Variants of a minibinder against a bacterial FMN-binding protein

The target was a bacterial pyridoxamine 5'-phosphate oxidase-related FMN-binding protein: MIPKEILHAWQEREKAVVLTTVSSEGMPNSIWATCADIYDEKTVVVADNYFNKTKQNIQNGTLASVLFLTKQRKSYQFKGTVSYHTEGPYFDFMKAFNPAQLPGHGALAIHVQEAYSGADKLI

The starting design was an 82-residue minibinder: DLEEAREAFRFHMSYMRLKPKYQQRIEELMEEAFRKNPSITPKTVIEVYRYLRELAKAVKEGDKKRQEEALKEVEEAIKKLL

The site on the target comprised a helix running through Leu7 to Glu12, a strand from Asp37 to Asp40 followed by Glu41 in a loop, and a helical stretch from Pro89 to Phe97. From the binder's first helix, Phe11 lay against target Leu7, Ile38, Asp40 and Glu41, His12 hydrogen-bonded to the backbone of target Tyr39, and Tyr15 rested on target Leu7 and Gln11. Arg17, in the binder's next loop, met target His8 and Glu12. The binder's third helix set Lys43 against target Asp92, Ile46 against target Asp92 and Phe93, Arg53 against target Asp37, and Lys60 against target Glu12.

All structures and effects on binding described here were computed, not measured. Each step made one or more swaps in the baseline, the best binder up to that point.

1. Met16His, in the first helix, was predicted to weaken binding. The methionine had only grazed target Gln11, and the histidine variant could not be placed reliably, so the contacts left the loss unexplained.

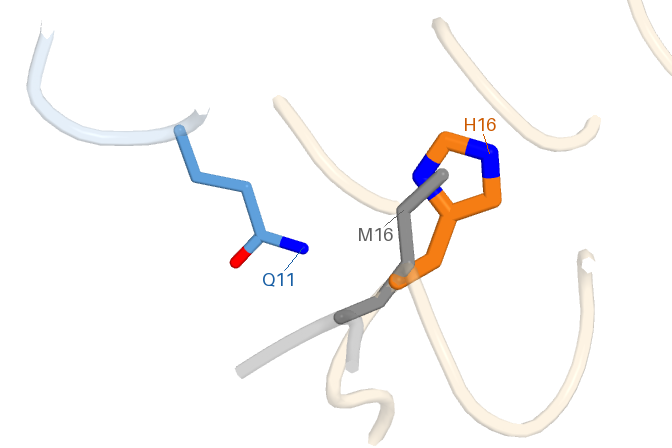
Met16His beside target Gln11, with the old side chain in gray, the new one in orange and the target in blue. Throughout, dashed lines are the polar contacts of just the one model drawn; some don't hold up in repeat predictions, and the text doesn't count them.

2. Ala8Leu came out far ahead in the prediction and became the baseline. The alanine, on the first helix, had made no consistent contact, whereas leucine reached target Tyr39, probably burying part of its ring. Binder Phe11 also gained contact with that tyrosine, and binder Arg17 with target Gln11. Target Asp37 gave up its salt bridge to binder Arg53 and took a hydrogen bond from binder Tyr15, while binder Lys43 eased off target Asp92.

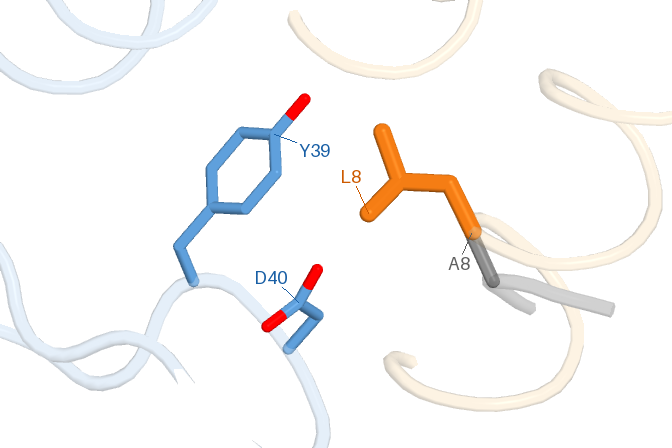
Ala8Leu with target Tyr39 and Asp40.

3. Phe11Arg/Met16His brought a large predicted loss. The phenylalanine had sat between target Leu7 and the stretch from Ile38 to Glu41, and the variant had no dependable binding geometry. Histidine alone had cost less on the earlier baseline, which suggested that replacing the packed ring with a charge added to the damage.

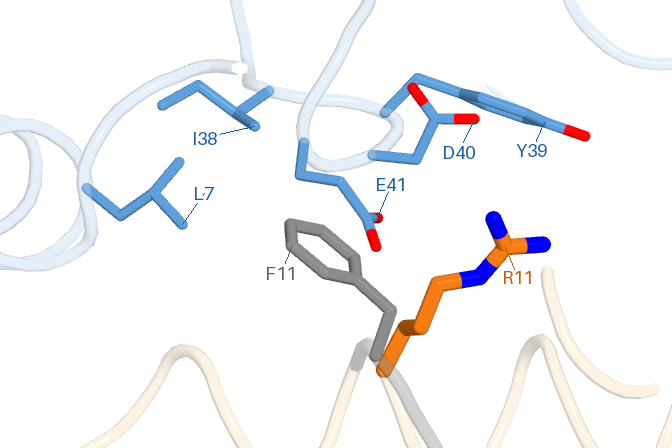
Phe11Arg with target Leu7 and Ile38 through Glu41.

4. Pro42Lys was predicted to strengthen binding and was carried forward. Proline, in the third helix, had held no lasting contact, but lysine lay against target Pro89. The longer side chain plausibly added packing at this edge of the site.

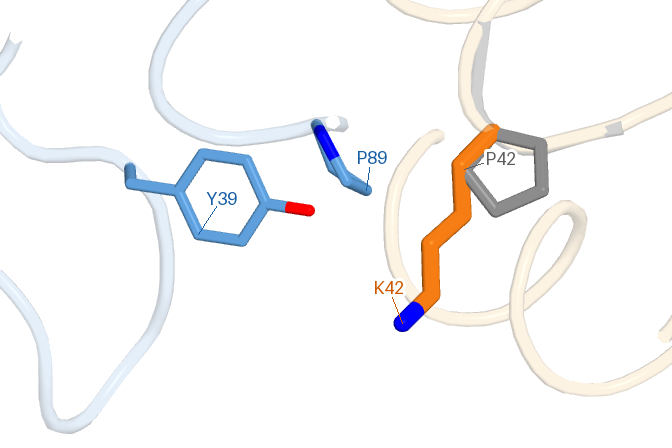
Pro42Lys with target Tyr39 and Pro89.

5. Phe11Leu underperformed badly in silico. Without the ring against target Leu7 and Ile38 through Glu41, the binder's placement became uncertain. Hydrophobicity alone was apparently insufficient, perhaps because leucine lacks the broad, flat face of phenylalanine.

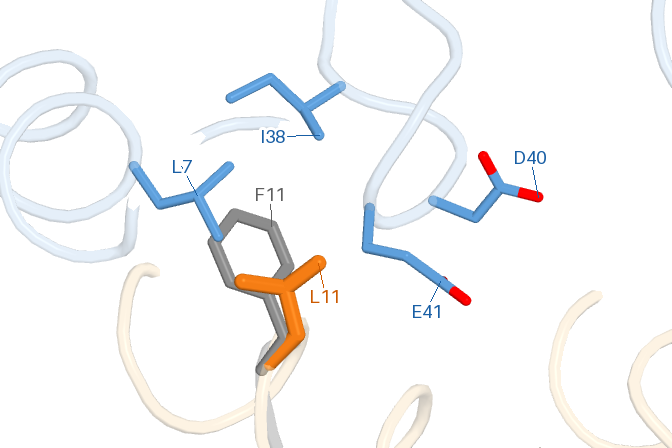
Phe11Leu, with the old binder laid onto the new pose, near target Leu7, Ile38, Asp40 and Glu41.

6. The Lys43Asn variant was expected to be a weaker binder. Lysine had only brushed target Asp92, and asparagine formed a hydrogen bond to it. That bond may have been worth less than a positive charge near an acidic surface.

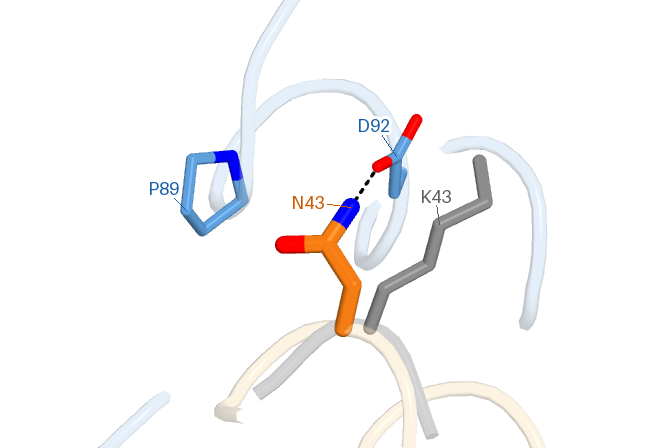
Lys43Asn with target Pro89 and Asp92.

7. Phe11Ile/Tyr49Glu fell far behind in the prediction, with no trustworthy pose. Besides removing the Phe11 ring, it took away a binder tyrosine that had hydrogen-bonded to target Asp37 and leaned on target Phe93 and Ala96. Glutamate might also have repelled that aspartate, but the two swaps' effects could not be separated.

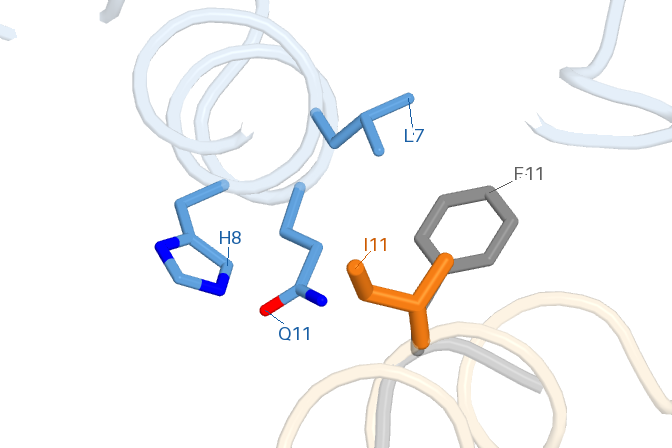
Phe11Ile, with the old binder laid onto the new pose, near target Leu7, His8 and Gln11.

8. Arg53Asn was predicted to weaken binding greatly. In the baseline, arginine lay against target Phe97; the shorter asparagine scarcely reached it or target Asp37, and binder Lys42 lost target Pro89. Both length and positive charge may have mattered, even though the arginine's salt bridge was already gone.

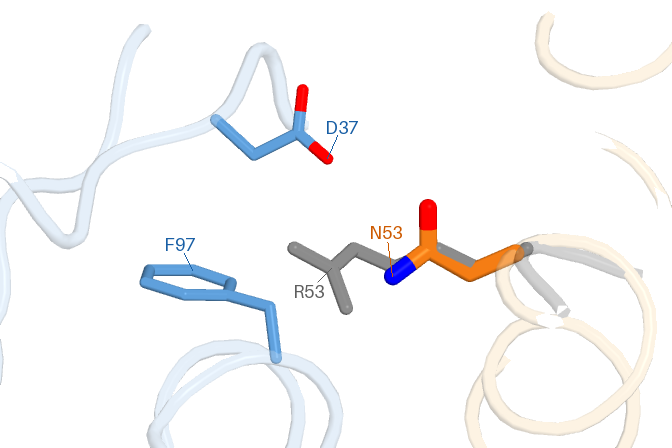
Arg53Asn with target Asp37 and Phe97.

9. Glu7Lys/Met16Phe gave a large predicted gain, and both swaps entered the baseline. The glutamate had had no regular partner, while lysine formed a salt bridge with target Glu41. Phe16, like the methionine, only skimmed target Gln11. Binder Tyr15 added packing against target Asp37, and binder Arg17 lost its salt bridge to target Glu12. Better charge matching was one possible cause, but neither swap could be credited alone.

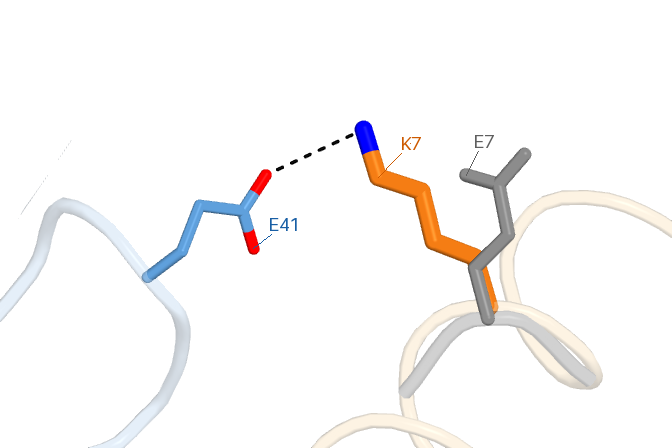
Glu7Lys with target Glu41.

10. Lys60Gln left predicted binding about the same, so the baseline stood. Both side chains hydrogen-bonded to the backbone of target Gln11, an interaction that does not require a charge.

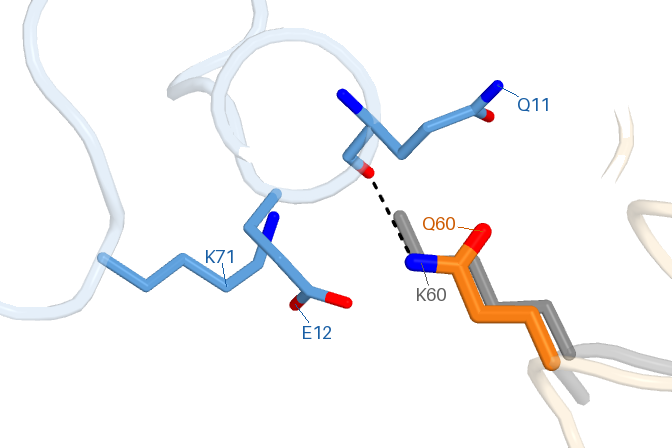
Lys60Gln with target Gln11, Glu12 and Lys71.

11. With Ile46Tyr, the design was expected to be a much weaker binder. Isoleucine had fitted against target Pro89, Asp92 and Phe93, and no convincing pose emerged with tyrosine. The ring was probably too bulky for the space between the helices.

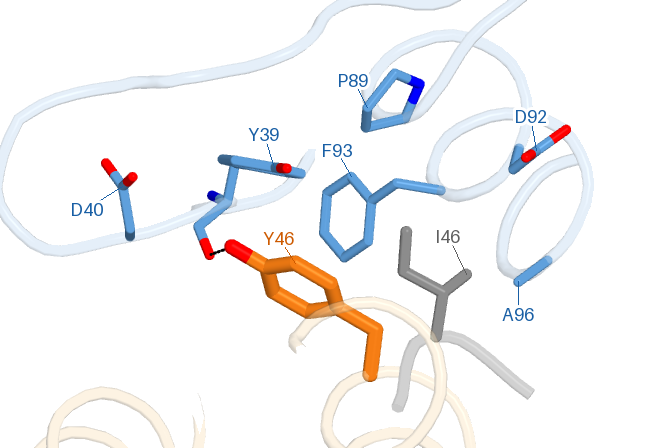
Ile46Tyr with target residues including Tyr39, Pro89, Asp92 and Phe93.

12. Tyr15Gln/Arg53Glu underperformed by a wide margin in silico. Tyrosine had hydrogen-bonded to target Trp10 and Asp37, made a backbone hydrogen bond with target Gln11, and packed against all three and Ile38; glutamine touched only target Leu7. Glu53 gave up target Phe97 and brought a like charge close to target Asp37. Binder Lys42, Lys43 and Tyr49 also shed contacts. Either swap could have driven the loss.

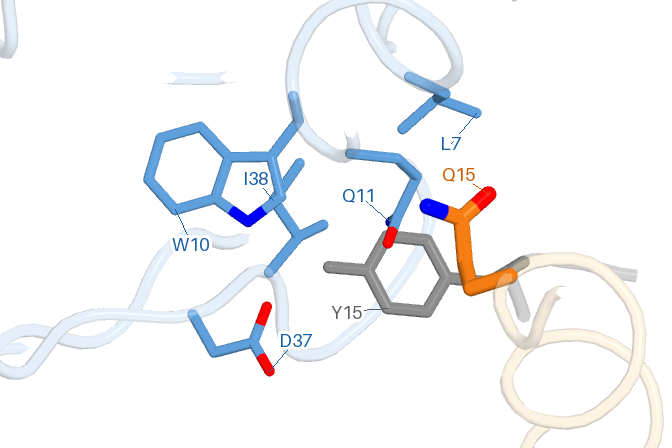
Tyr15Gln with target Leu7, Trp10, Gln11, Asp37 and Ile38.

13. Lys42Met came out roughly level in the prediction and was not kept. Methionine rested on target Pro89 as lysine had, supporting the idea that reach mattered more than charge here.

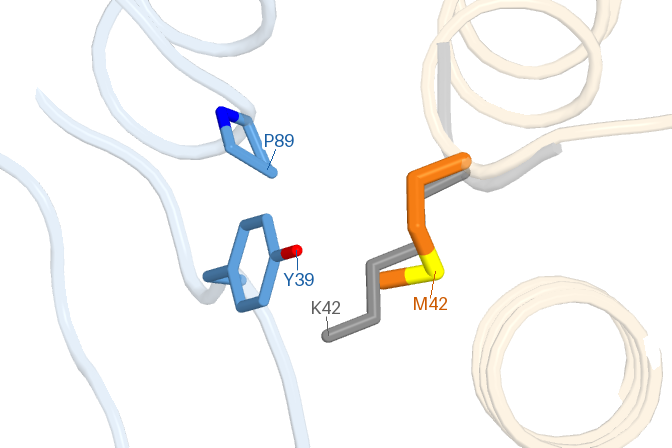
Lys42Met with target Tyr39 and Pro89.

14. Ile46Leu produced a predicted loss. Leucine retained target Pro89, Asp92 and Phe93 and even added target Tyr39, so the contacts did not account for it. The beta-branched shape of isoleucine may simply have fitted better.

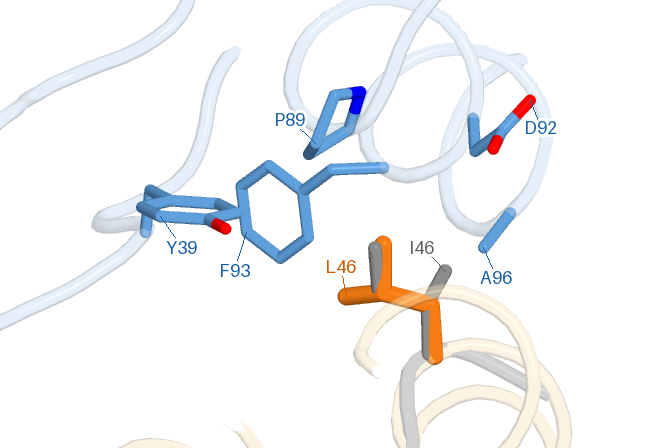
Ile46Leu with target Tyr39, Pro89, Asp92, Phe93 and Ala96.

15. Tyr15Leu came out behind in the prediction. Leucine settled against target Leu7 and Gln11 but could not replace the hydrogen bonds to target Trp10 and Asp37, a likely reason for the drop. Binder Lys42 and Lys43 also lost their packing against target Pro89 and Asp92, respectively.

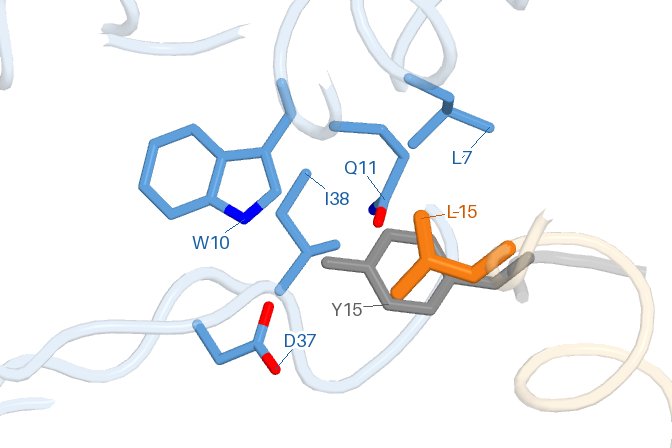
Tyr15Leu with target Leu7, Trp10, Gln11, Asp37 and Ile38.

16. Tyr15Arg made little difference to predicted binding, and tyrosine stayed. Arginine formed a salt bridge with target Asp37 and hydrogen bonds to target Gln11 and the Ile38 backbone, while binder His12 gained packing against target Tyr39 and Phe93. This alternative polar network seemed to compensate for the tyrosine's.

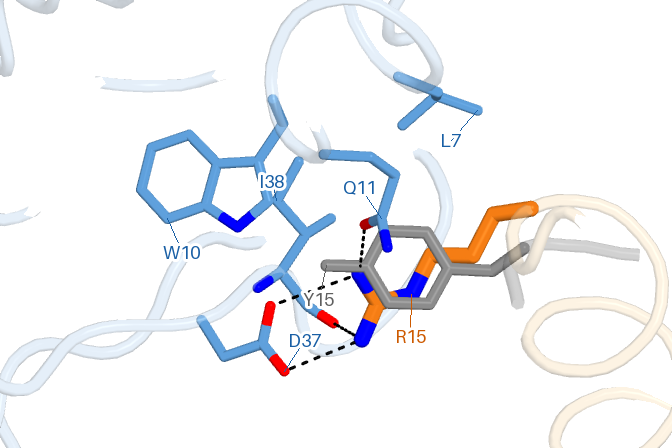
Tyr15Arg with target Leu7, Trp10, Gln11, Asp37 and Ile38.

17. Arg17Asp performed much like the baseline in silico and was not adopted. The loop arginine had lain against target His8, whereas aspartate found no stable partner. Either that contact was worth little, or a new salt bridge from binder Lys60 to target Glu12 offset its loss.

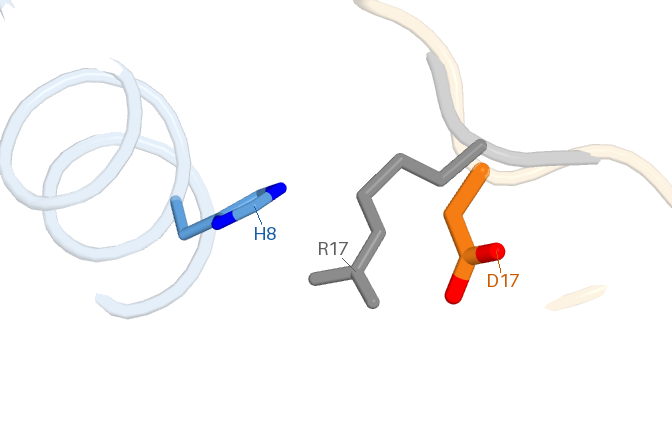
Arg17Asp with target His8.

18. Lys7Asn was essentially neutral in the prediction, and lysine remained. The salt bridge to target Glu41 disappeared with nothing in its place. The gain in step 9 may therefore have owed more to removing the glutamate, or to Phe16, than to that bridge.

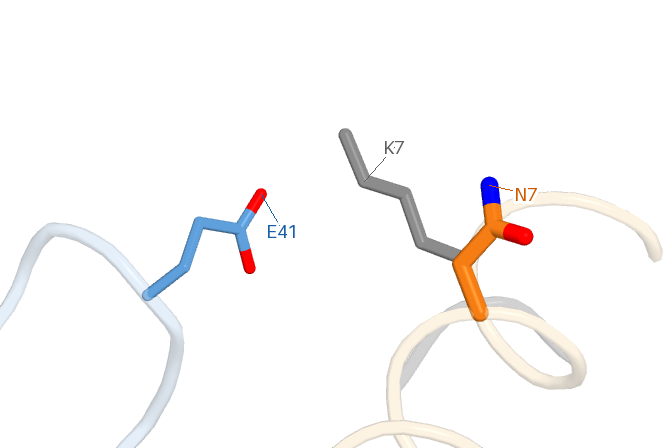
Lys7Asn with target Glu41.

19. Tyr15Gln/Ile46Pro was predicted to weaken binding sharply. Glutamine lost the tyrosine's network and barely reached target Leu7 and Gln11, while proline kept only target Asp92 and may have distorted the third helix. Binder Lys43 shifted from target Asp92 to Pro89, and binder His12 gained target Phe93, but binder Tyr49 lost target Ala96 and binder Lys60 its hydrogen bond. The cost could not be divided between the swaps.

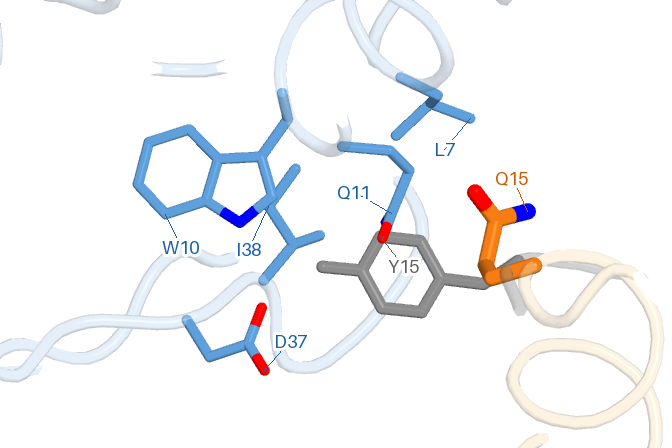
Tyr15Gln with target Leu7, Trp10, Gln11, Asp37 and Ile38.

The best design overall was the baseline from step 9, carrying Glu7Lys/Ala8Leu/Met16Phe/Pro42Lys. It came out far ahead of the start in the prediction, with a confidently modelled interface.

Its sequence was: DLEEARKLFRFHMSYFRLKPKYQQRIEELMEEAFRKNPSITKKTVIEVYRYLRELAKAVKEGDKKRQEEALKEVEEAIKKLL

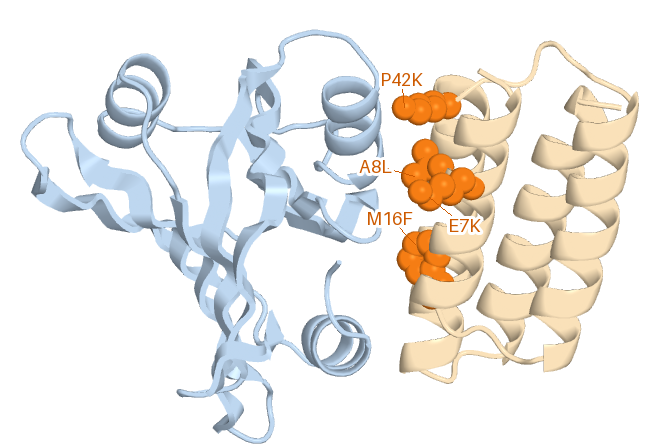
The whole final complex, with the target in pale blue, the binder in pale orange and the side chains that differ from the start as orange spheres.

Against this target, the predictions favored close packing from two binder helices, supported by polar contacts around target Asp37. On the first helix, they preferred leucine at position 8 over target Tyr39, phenylalanine at 11 between target Leu7 and the strand, and a long hydrogen-bonding side chain at 15, either tyrosine or arginine, that reached target Asp37. Phenylalanine at 16 did well alongside lysine or asparagine at 7, although their separate contributions remained unresolved.

On the third helix, they favored lysine or methionine at 42 to reach target Pro89, lysine at 43 near target Asp92, isoleucine at 46 against target Phe93, and arginine at 53 against target Phe97. Binder Tyr49 linked target Asp37 to the same aromatic patch but was never changed alone. Binder positions 7, 17 and 60 each tolerated the loss of a positive charge.

The predictions argued against replacing the ring at binder position 11, reshaping or enlarging 46, shortening 43 or 53 to asparagine, and placing leucine at 15 or histidine at 16. Acidic side chains near target Asp37 also looked unfavorable, though they appeared only in paired swaps.